The starting design was a 93-residue helical minibinder directed at an ArpU family transcriptional regulator from Exiguobacterium.

Target sequence: MIDTNLKPKQRQCEKLLRAYYTLPMTIENLKMQAEIAPSTASYEPREGQSHAAPSSPVETLVFKRDVIRLKEKEYELLATLRDDKLHQQLVDIWDMRYNPRHDYNDSQVMLLLGIERKAYYKLRARLLGYIADVFGLWEDGKDDPEVR

Starting design: SARDELFDFIAELVKQAKSPKELIELIQEQFSESIVEAIKRIAESAGSSEEQQEILREAVELAEKIASKKASPAQVRRFIRLVPRIDRFLRNQ

Predicted complex (target, then binder):
């Protein structure tokens, strides 16, 4: 597998592509944690943890709900992009390269899709560009992957 | 599961193959009736839209041709391209 020279914000875009597959479980787990521990007063504190904990059960609940809402919005944006904007080939790359259940590398995806190296990296760059557009993850001064 | 059986089969051959041609050859050599049956079970439990049902029907037809050694390289390539689309149908159920 040849490593790609991805810029920091492109790596963030890749993290979002991977997060698509784990966010439903993450959200579900966070919601269950909020239901199981309705009060921090019933929680057995560790040393120092009671000093860093929210000052009230209401503040703890609001913080957990804010995190859940952020994760839900993140997933909604990814799903909407995937369903409404992306051509089939880009969705196929997302499912093969970034789905942890498959864990294919770039060369394996090229092999599965039967496409040449140059064409593959152009498509991958386009996919990353859509993520960058949705999440505002542009590198300073350059938005065109071809300049790299 | 039927999904895992199909995708584990493809993943193993992708690890072995060094070219698209070799991937096609490995699939043609190792495609078994158990893989055909896995795809049929997927087709029975998925495909909520007309488009999805048509894709699953094509996948079954191609799988039967591959298992009976009647599929051309182009037909094997077409089957491979359907695989990630089939996975999407299962997650969106």
């Amino acid at each position: 597998m040849i490593d790609t020279n991805l810029k920091p914000k492109q790596r963030q875009c890749e993290k979002l592509l991977r997060a698509y597959y784990t966010l439903p479980m993450t959200i579900e787990n966070l919601k269950m944690q909020a239901e199981i521990a309705p009060s921090t007063a019933s929680y057995e504190p560790r040393e120092g943890q009671s000093h860093a904990a929210p000052s009230s059960p209401v503040e703890t609940l609001v913080f957990k709900r804010d995190v859940i809402r952020l994760k839900e919005k993140e997933y909604e944006l990814l799903a909407t992009l995937r369903d409404d904007k992306l051509h089939q080939q880009l969705v196929d790359i997302w499912d093969m390269r970034y789905n942890p259940r498959h864990d294919y590398n770039d060369s394996q995806v090229m092999l599965l899709l039967g496409i040449e190296r140059k064409a593959y990296y152009k498509l991958r760059a386009r996919l990353l560009g859509y993520i960058a557009d949705v999440f505002g993850l542009w590198e300073d001064g350059k938005d065109d992957p071809e300049v790299r | 599961s039927a999904r895992d059986e199909l995708f584990d089969f493809i993943a193993e051959l992708v690890k072995q193959a060094k070219s698209p041609k070799e991937l096609i050859e490995l699939i043609q050599e190792q495609f078994s009736e158990s893989i055909v049956e896995a795809i049929k079970r997927i087709a029975e439990s998925a495909g909520s839209s007309e488009e999805q049902q048509e894709i699953l029907r094509e996948a079954v037809e191609l799988a039967e041709k591959i298992a009976s050694k009647k599929a051309s390289p182009a037909q094997v390539r077409r089957f491979i391209r359907l695989v990630p689309r089939i996975d999407r149908f299962l997650r969106n159920q």

Binder helices 1 and 2 lay along the target's R101, H102, Y104, L111 and L112. Binder helix 5 ran from those leucines past M96 to the target's acidic D92 and D95. Every structure and binding outcome described here was computed, not measured.

## Variant 1: R81->K + I86->V

In binder helix 5, R81 hydrogen-bonded to the backbone of target L113, while I86 had no steady target contact. The pair was predicted to boost binding and was carried forward. K81 only grazed L113 and V86 stayed off the target, but binder D87 gained a salt bridge to target R101. Neither change can be credited alone.

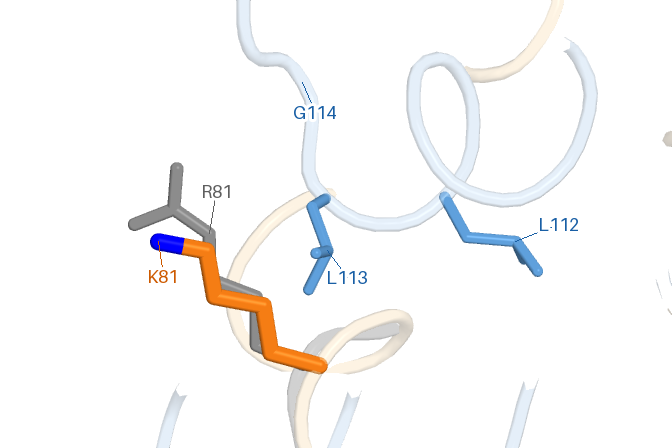
R81->K beside target L112, L113 and G114, with the old side chain gray, the new one orange and target residues blue. Each close-up shows one of several predicted models, with close polar atoms joined by dashes; the text goes by what most predictions agree on, which may be fewer bonds.

## Variant 2: D87->E

Binder D87, in helix 5, paired with target R101 and hydrogen-bonded to H102. Predicted affinity was about the same with glutamate, so aspartate stayed. E87 merely packed against H102, but binder D4 picked up a salt bridge to R101, perhaps compensating.

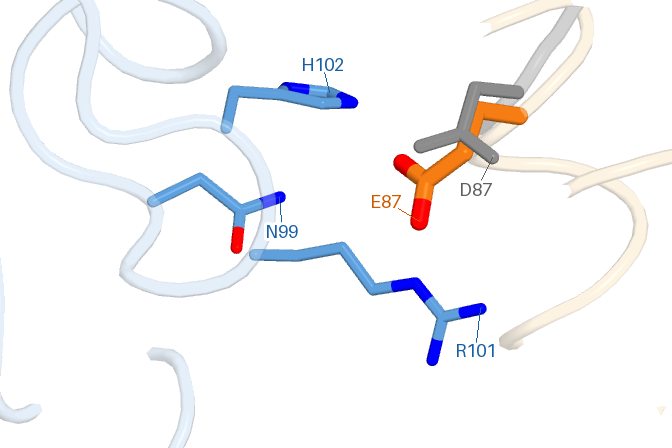
D87->E with target N99, R101 and H102.

## Variant 3: K15->E

Binder K15, in helix 1, only brushed target Q108. Reversing its charge ranked lower than the best design so far. No reliable binding pose emerged, and so faint an original contact does not explain the loss.

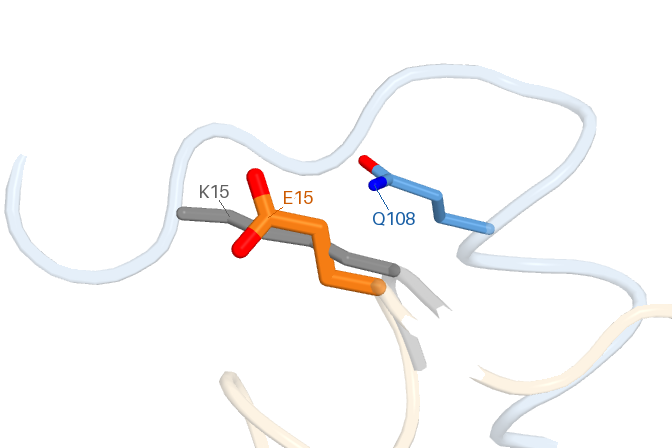
K15->E near target Q108.

## Variant 4: S19->L

S19, in the binder loop before helix 2, lay at the fringe of target L111. Leucine was predicted to weaken binding. It made no closer contact, and neighboring binder P20 lost its packing against target G114, suggesting that the loop had shifted.

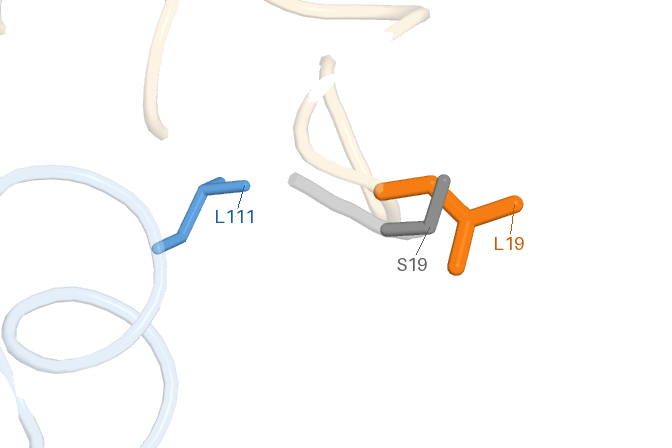
S19->L near target L111.

## Variant 5: P20->Q

Binder P20, in helix 2, rested against target L111 and G114. Predicted affinity was higher with glutamine, and this became the best design so far. Q20 hydrogen-bonded to the backbone of target L112, which proline cannot do, so polar backbone contact probably helped. Binder D4 and D8 also paired with target R101 as D87 let go.

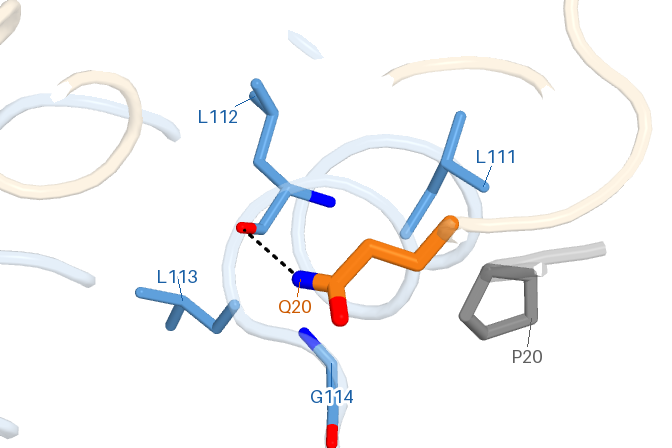
P20->Q with target L111, L112, L113 and G114.

## Variant 6: P84->F

Binder P84, in helix 5, packed only against target M96. Phenylalanine was predicted to strengthen binding and was kept. Its ring reached target M96, H102, Y104 and L112, probably covering a hydrophobic and aromatic patch that the small proline had left exposed.

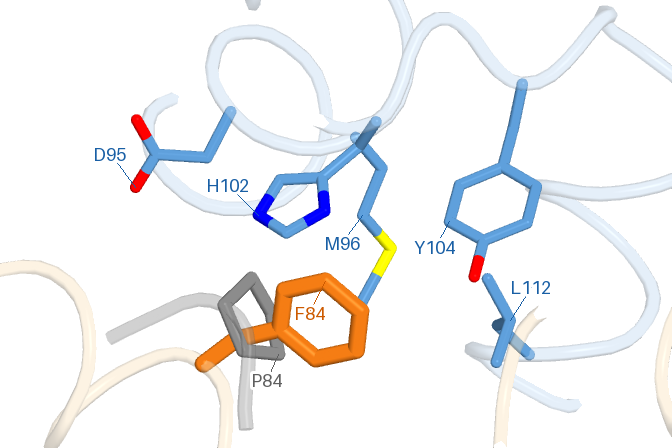
P84->F among target D95, M96, H102, Y104 and L112.

## Variant 7: R85->Q

Binder R85, in helix 5, made only glancing contact with target Q88. The variant ranked about level and was not adopted. Glutamine was just as peripheral, suggesting that the charge mattered little in this design.

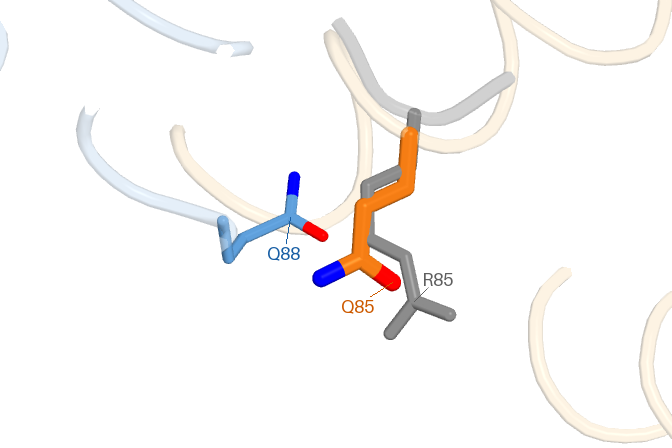
R85->Q near target Q88.

## Variant 8: R3->M + K81->H + R88->Y

Binder R3 sat near the like-charged target R101, and binder K81 skimmed L113. Binder R88 formed salt bridges with target D92 and D95, hydrogen-bonded to Q88 and packed against V91, though it lay near the positive R82.

The combination was inferior by the score. M3 hardly met R101, H81 contacted target Q88 and D92, and Y88 only packed against target R82. Losing two salt bridges is a plausible cause, but it was not isolated.

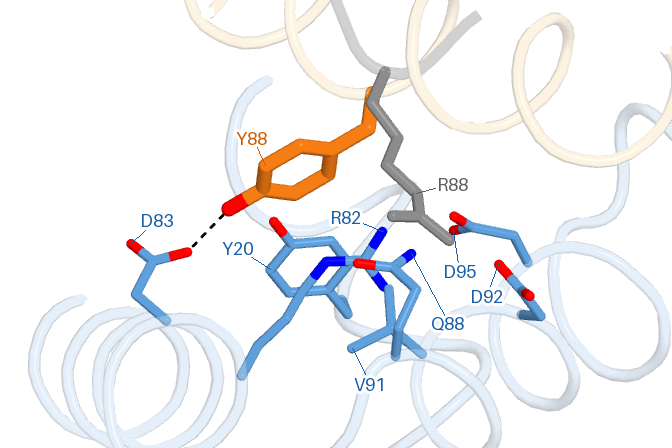
R88->Y with target Y20, R82, D83, Q88, V91, D92 and D95.

## Variant 9: D8->E + K18->D + D87->L

Binder D8 had no steady target contact, loop residue K18 grazed target L111, and D87 hydrogen-bonded to target H102. Predicted affinity was far lower. E8 and D18 added no contacts, and L87 scarcely reached H102. Leucine cannot supply that hydrogen bond, though the charge reversal at position 18 may also have contributed.

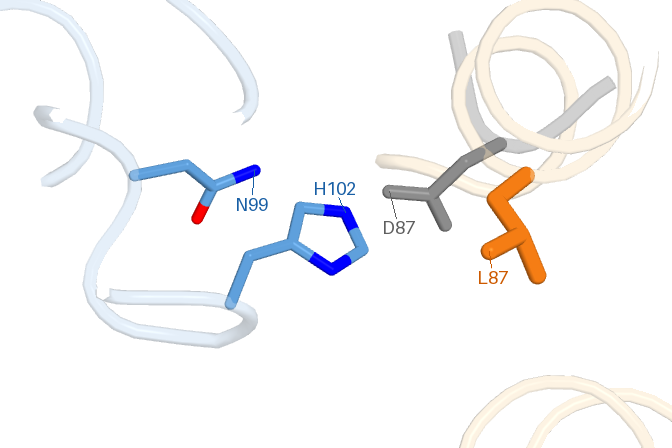
D87->L beside target N99 and H102.

## Variant 10: A11->V + F84->W

Binder A11, in helix 1, packed against target Y104, as did F84 within its wider patch. Enlarging both was predicted to diminish binding greatly, and no dependable pose was found. The two may have crowded Y104, but either could be responsible.

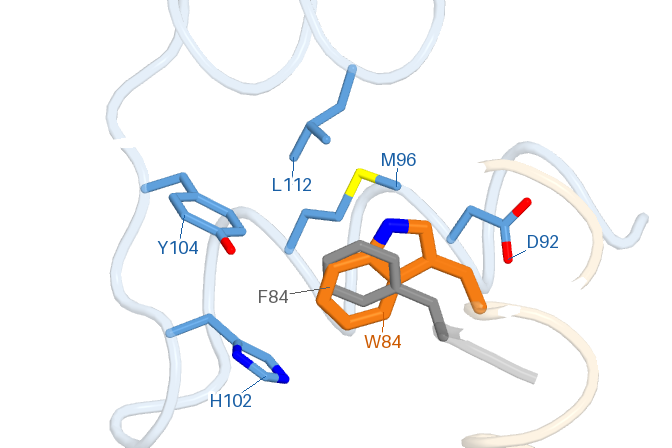
F84->W with target D92, M96, H102, Y104 and L112.

## Variant 11: F7->L + D8->S + L23->F

Binder F7 leaned on target H102, D8 had no lasting contact, and L23, in helix 2, packed against target L111 and L112. Predicted affinity was essentially unchanged, and the set was not kept. L7 and F23 retained the same partners and S8 had none, so these substitutions seem tolerable, unless opposing effects cancelled.

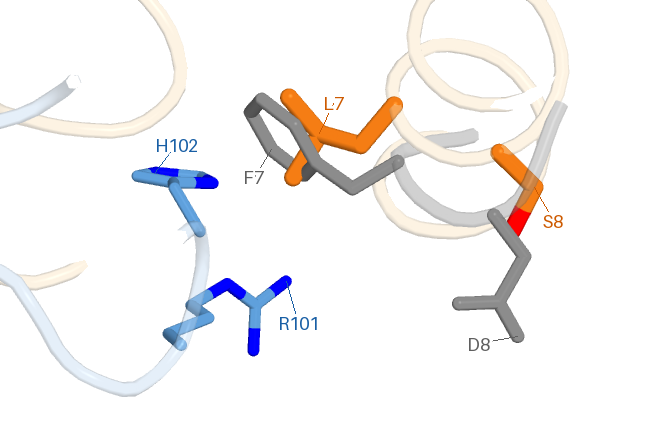
F7->L + D8->S near target R101 and H102.

## Variant 12: A17->L

Binder loop residue A17 sat just at the edge of target L111. The leucine variant ranked lower. L17 came no closer to L111, so the added hydrophobic bulk apparently found nothing to pack against; the contacts offer no further explanation.

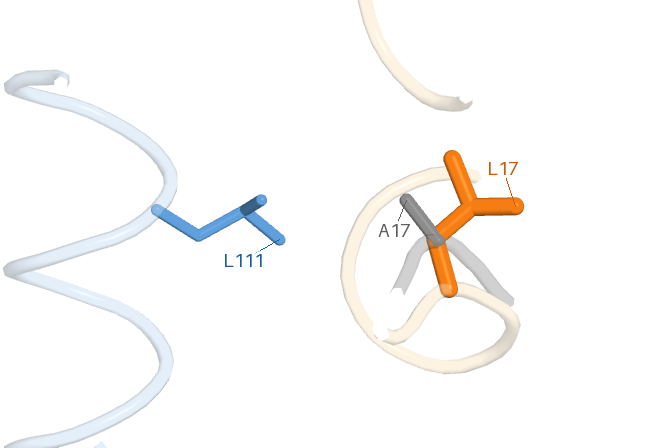
A17->L near target L111.

## Variant 13: L23->F + R77->H + D87->E

Binder L23 packed against target L111 and L112, R77 in helix 5 no longer had a steady contact, and D87 hydrogen-bonded to target H102. This trio was superior by the score and became the best design so far.

F23 and E87 kept their predecessors' contacts. H77 hydrogen-bonded to the backbone of target L111, L112 and G114 and packed against L113 and G114. A compact polar ring may suit the exposed backbone at the end of this target helix. H77 is the likeliest contributor, since the other changes had appeared in level-ranking variants, but it was never tested alone.

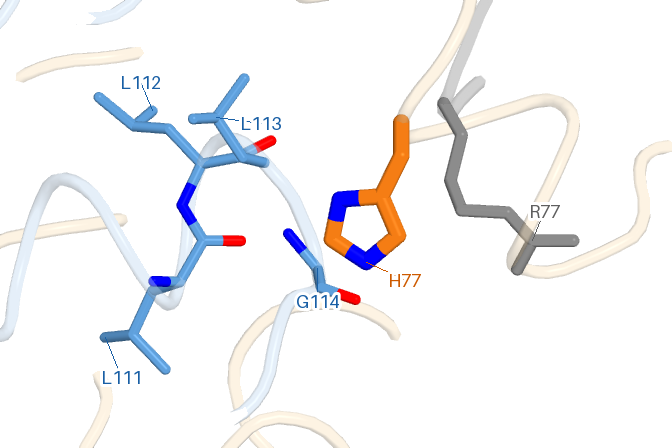
R77->H with target L111, L112, L113 and G114.

## Variant 14: V14->W

Binder V14, in helix 1, nestled among target Y104, Q108, L111 and L112. With tryptophan, predicted affinity was much lower, and the complex could not be modelled with confidence. The large ring probably did not fit a space that valine already filled.

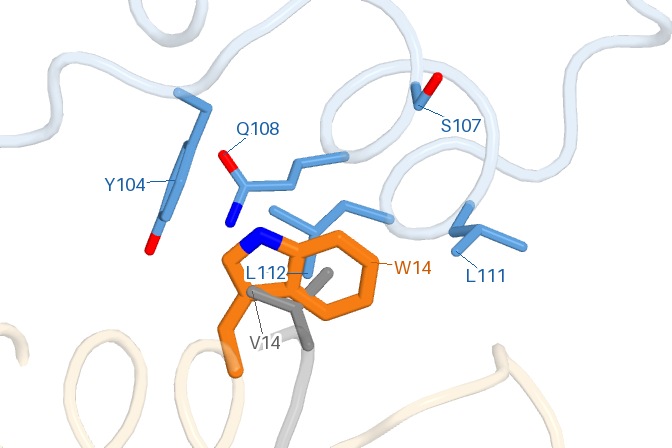
V14->W among target Y104, S107, Q108, L111 and L112.

## Variant 15: I10->V + F23->A

Binder I10, in helix 1, lightly touched target Y104 and L112, while F23 packed against L111 and L112. Shrinking both ranked far lower and left the pose uncertain. Removing so much nonpolar material may have opened a gap at the interface or loosened the binder's own core.

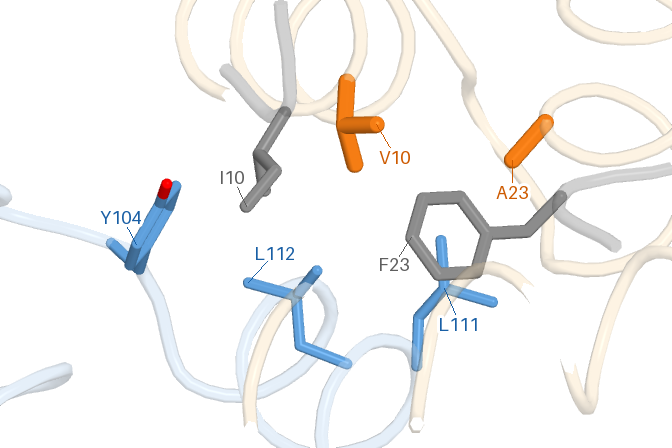
F23->A + I10->V with target Y104, L111 and L112.

## Variant 16: I80->T + R85->S

In binder helix 5, I80 packed against target L112, and R85 now packed against target Q88 and formed a salt bridge with D92. The pair was predicted to weaken binding sharply. T80 hydrogen-bonded to the L112 backbone, while S85 hardly reached Q88. The new bond apparently could not replace the lost packing and salt bridge, whose separate costs are unknown.

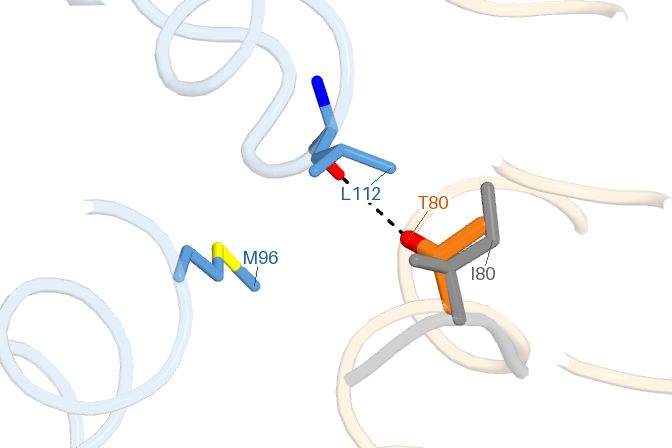
I80->T beside target M96 and L112.

## The resulting design

Variant 13 was the best overall, carrying P20->Q + L23->F + R77->H + R81->K + P84->F + I86->V + D87->E. It ranked far higher than the start, with a confidently predicted interface.

Final design: SARDELFDFIAELVKQAKSQKEFIELIQEQFSESIVEAIKRIAESAGSSEEQQEILREAVELAEKIASKKASPAQVHRFIKLVFRVERFLRNQ

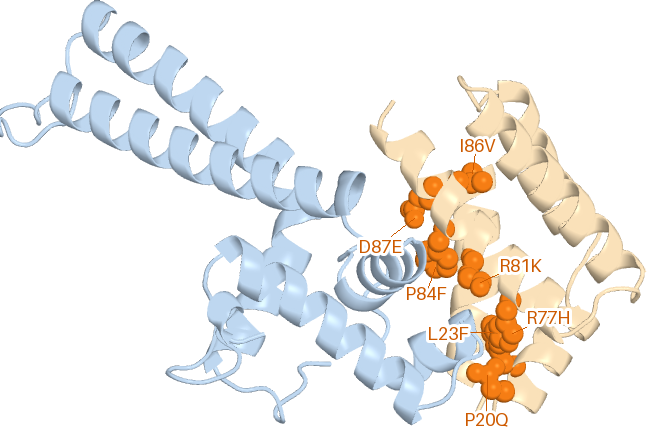
The final complex, with the target pale blue, the binder pale orange and side chains that differ from the start as orange spheres.

## What this target wants

The predictions favor closely fitted nonpolar side chains over target M96, Y104, L111 and L112. On the binder, that means small residues at 11 and 14, leucine or phenylalanine at 23, isoleucine at 80 and phenylalanine at 84.

Around this patch they favor polar partners: binder Q20 and H77 for the target backbone from M110 to G114, aspartate or glutamate at 87 for target H102, and binder R88 for target D92 and D95. Several of these preferences rest on combined changes and are less certain than those for Q20 and F84.

The predictions disfavor tryptophan at binder position 14, glutamate at 15 and leucine at loop positions 17 and 19. More tentatively, they argue against enlarging 11 and 84 together, trimming the hydrophobic contacts at 23 and 80, or removing the charged side chains at 87 and 88.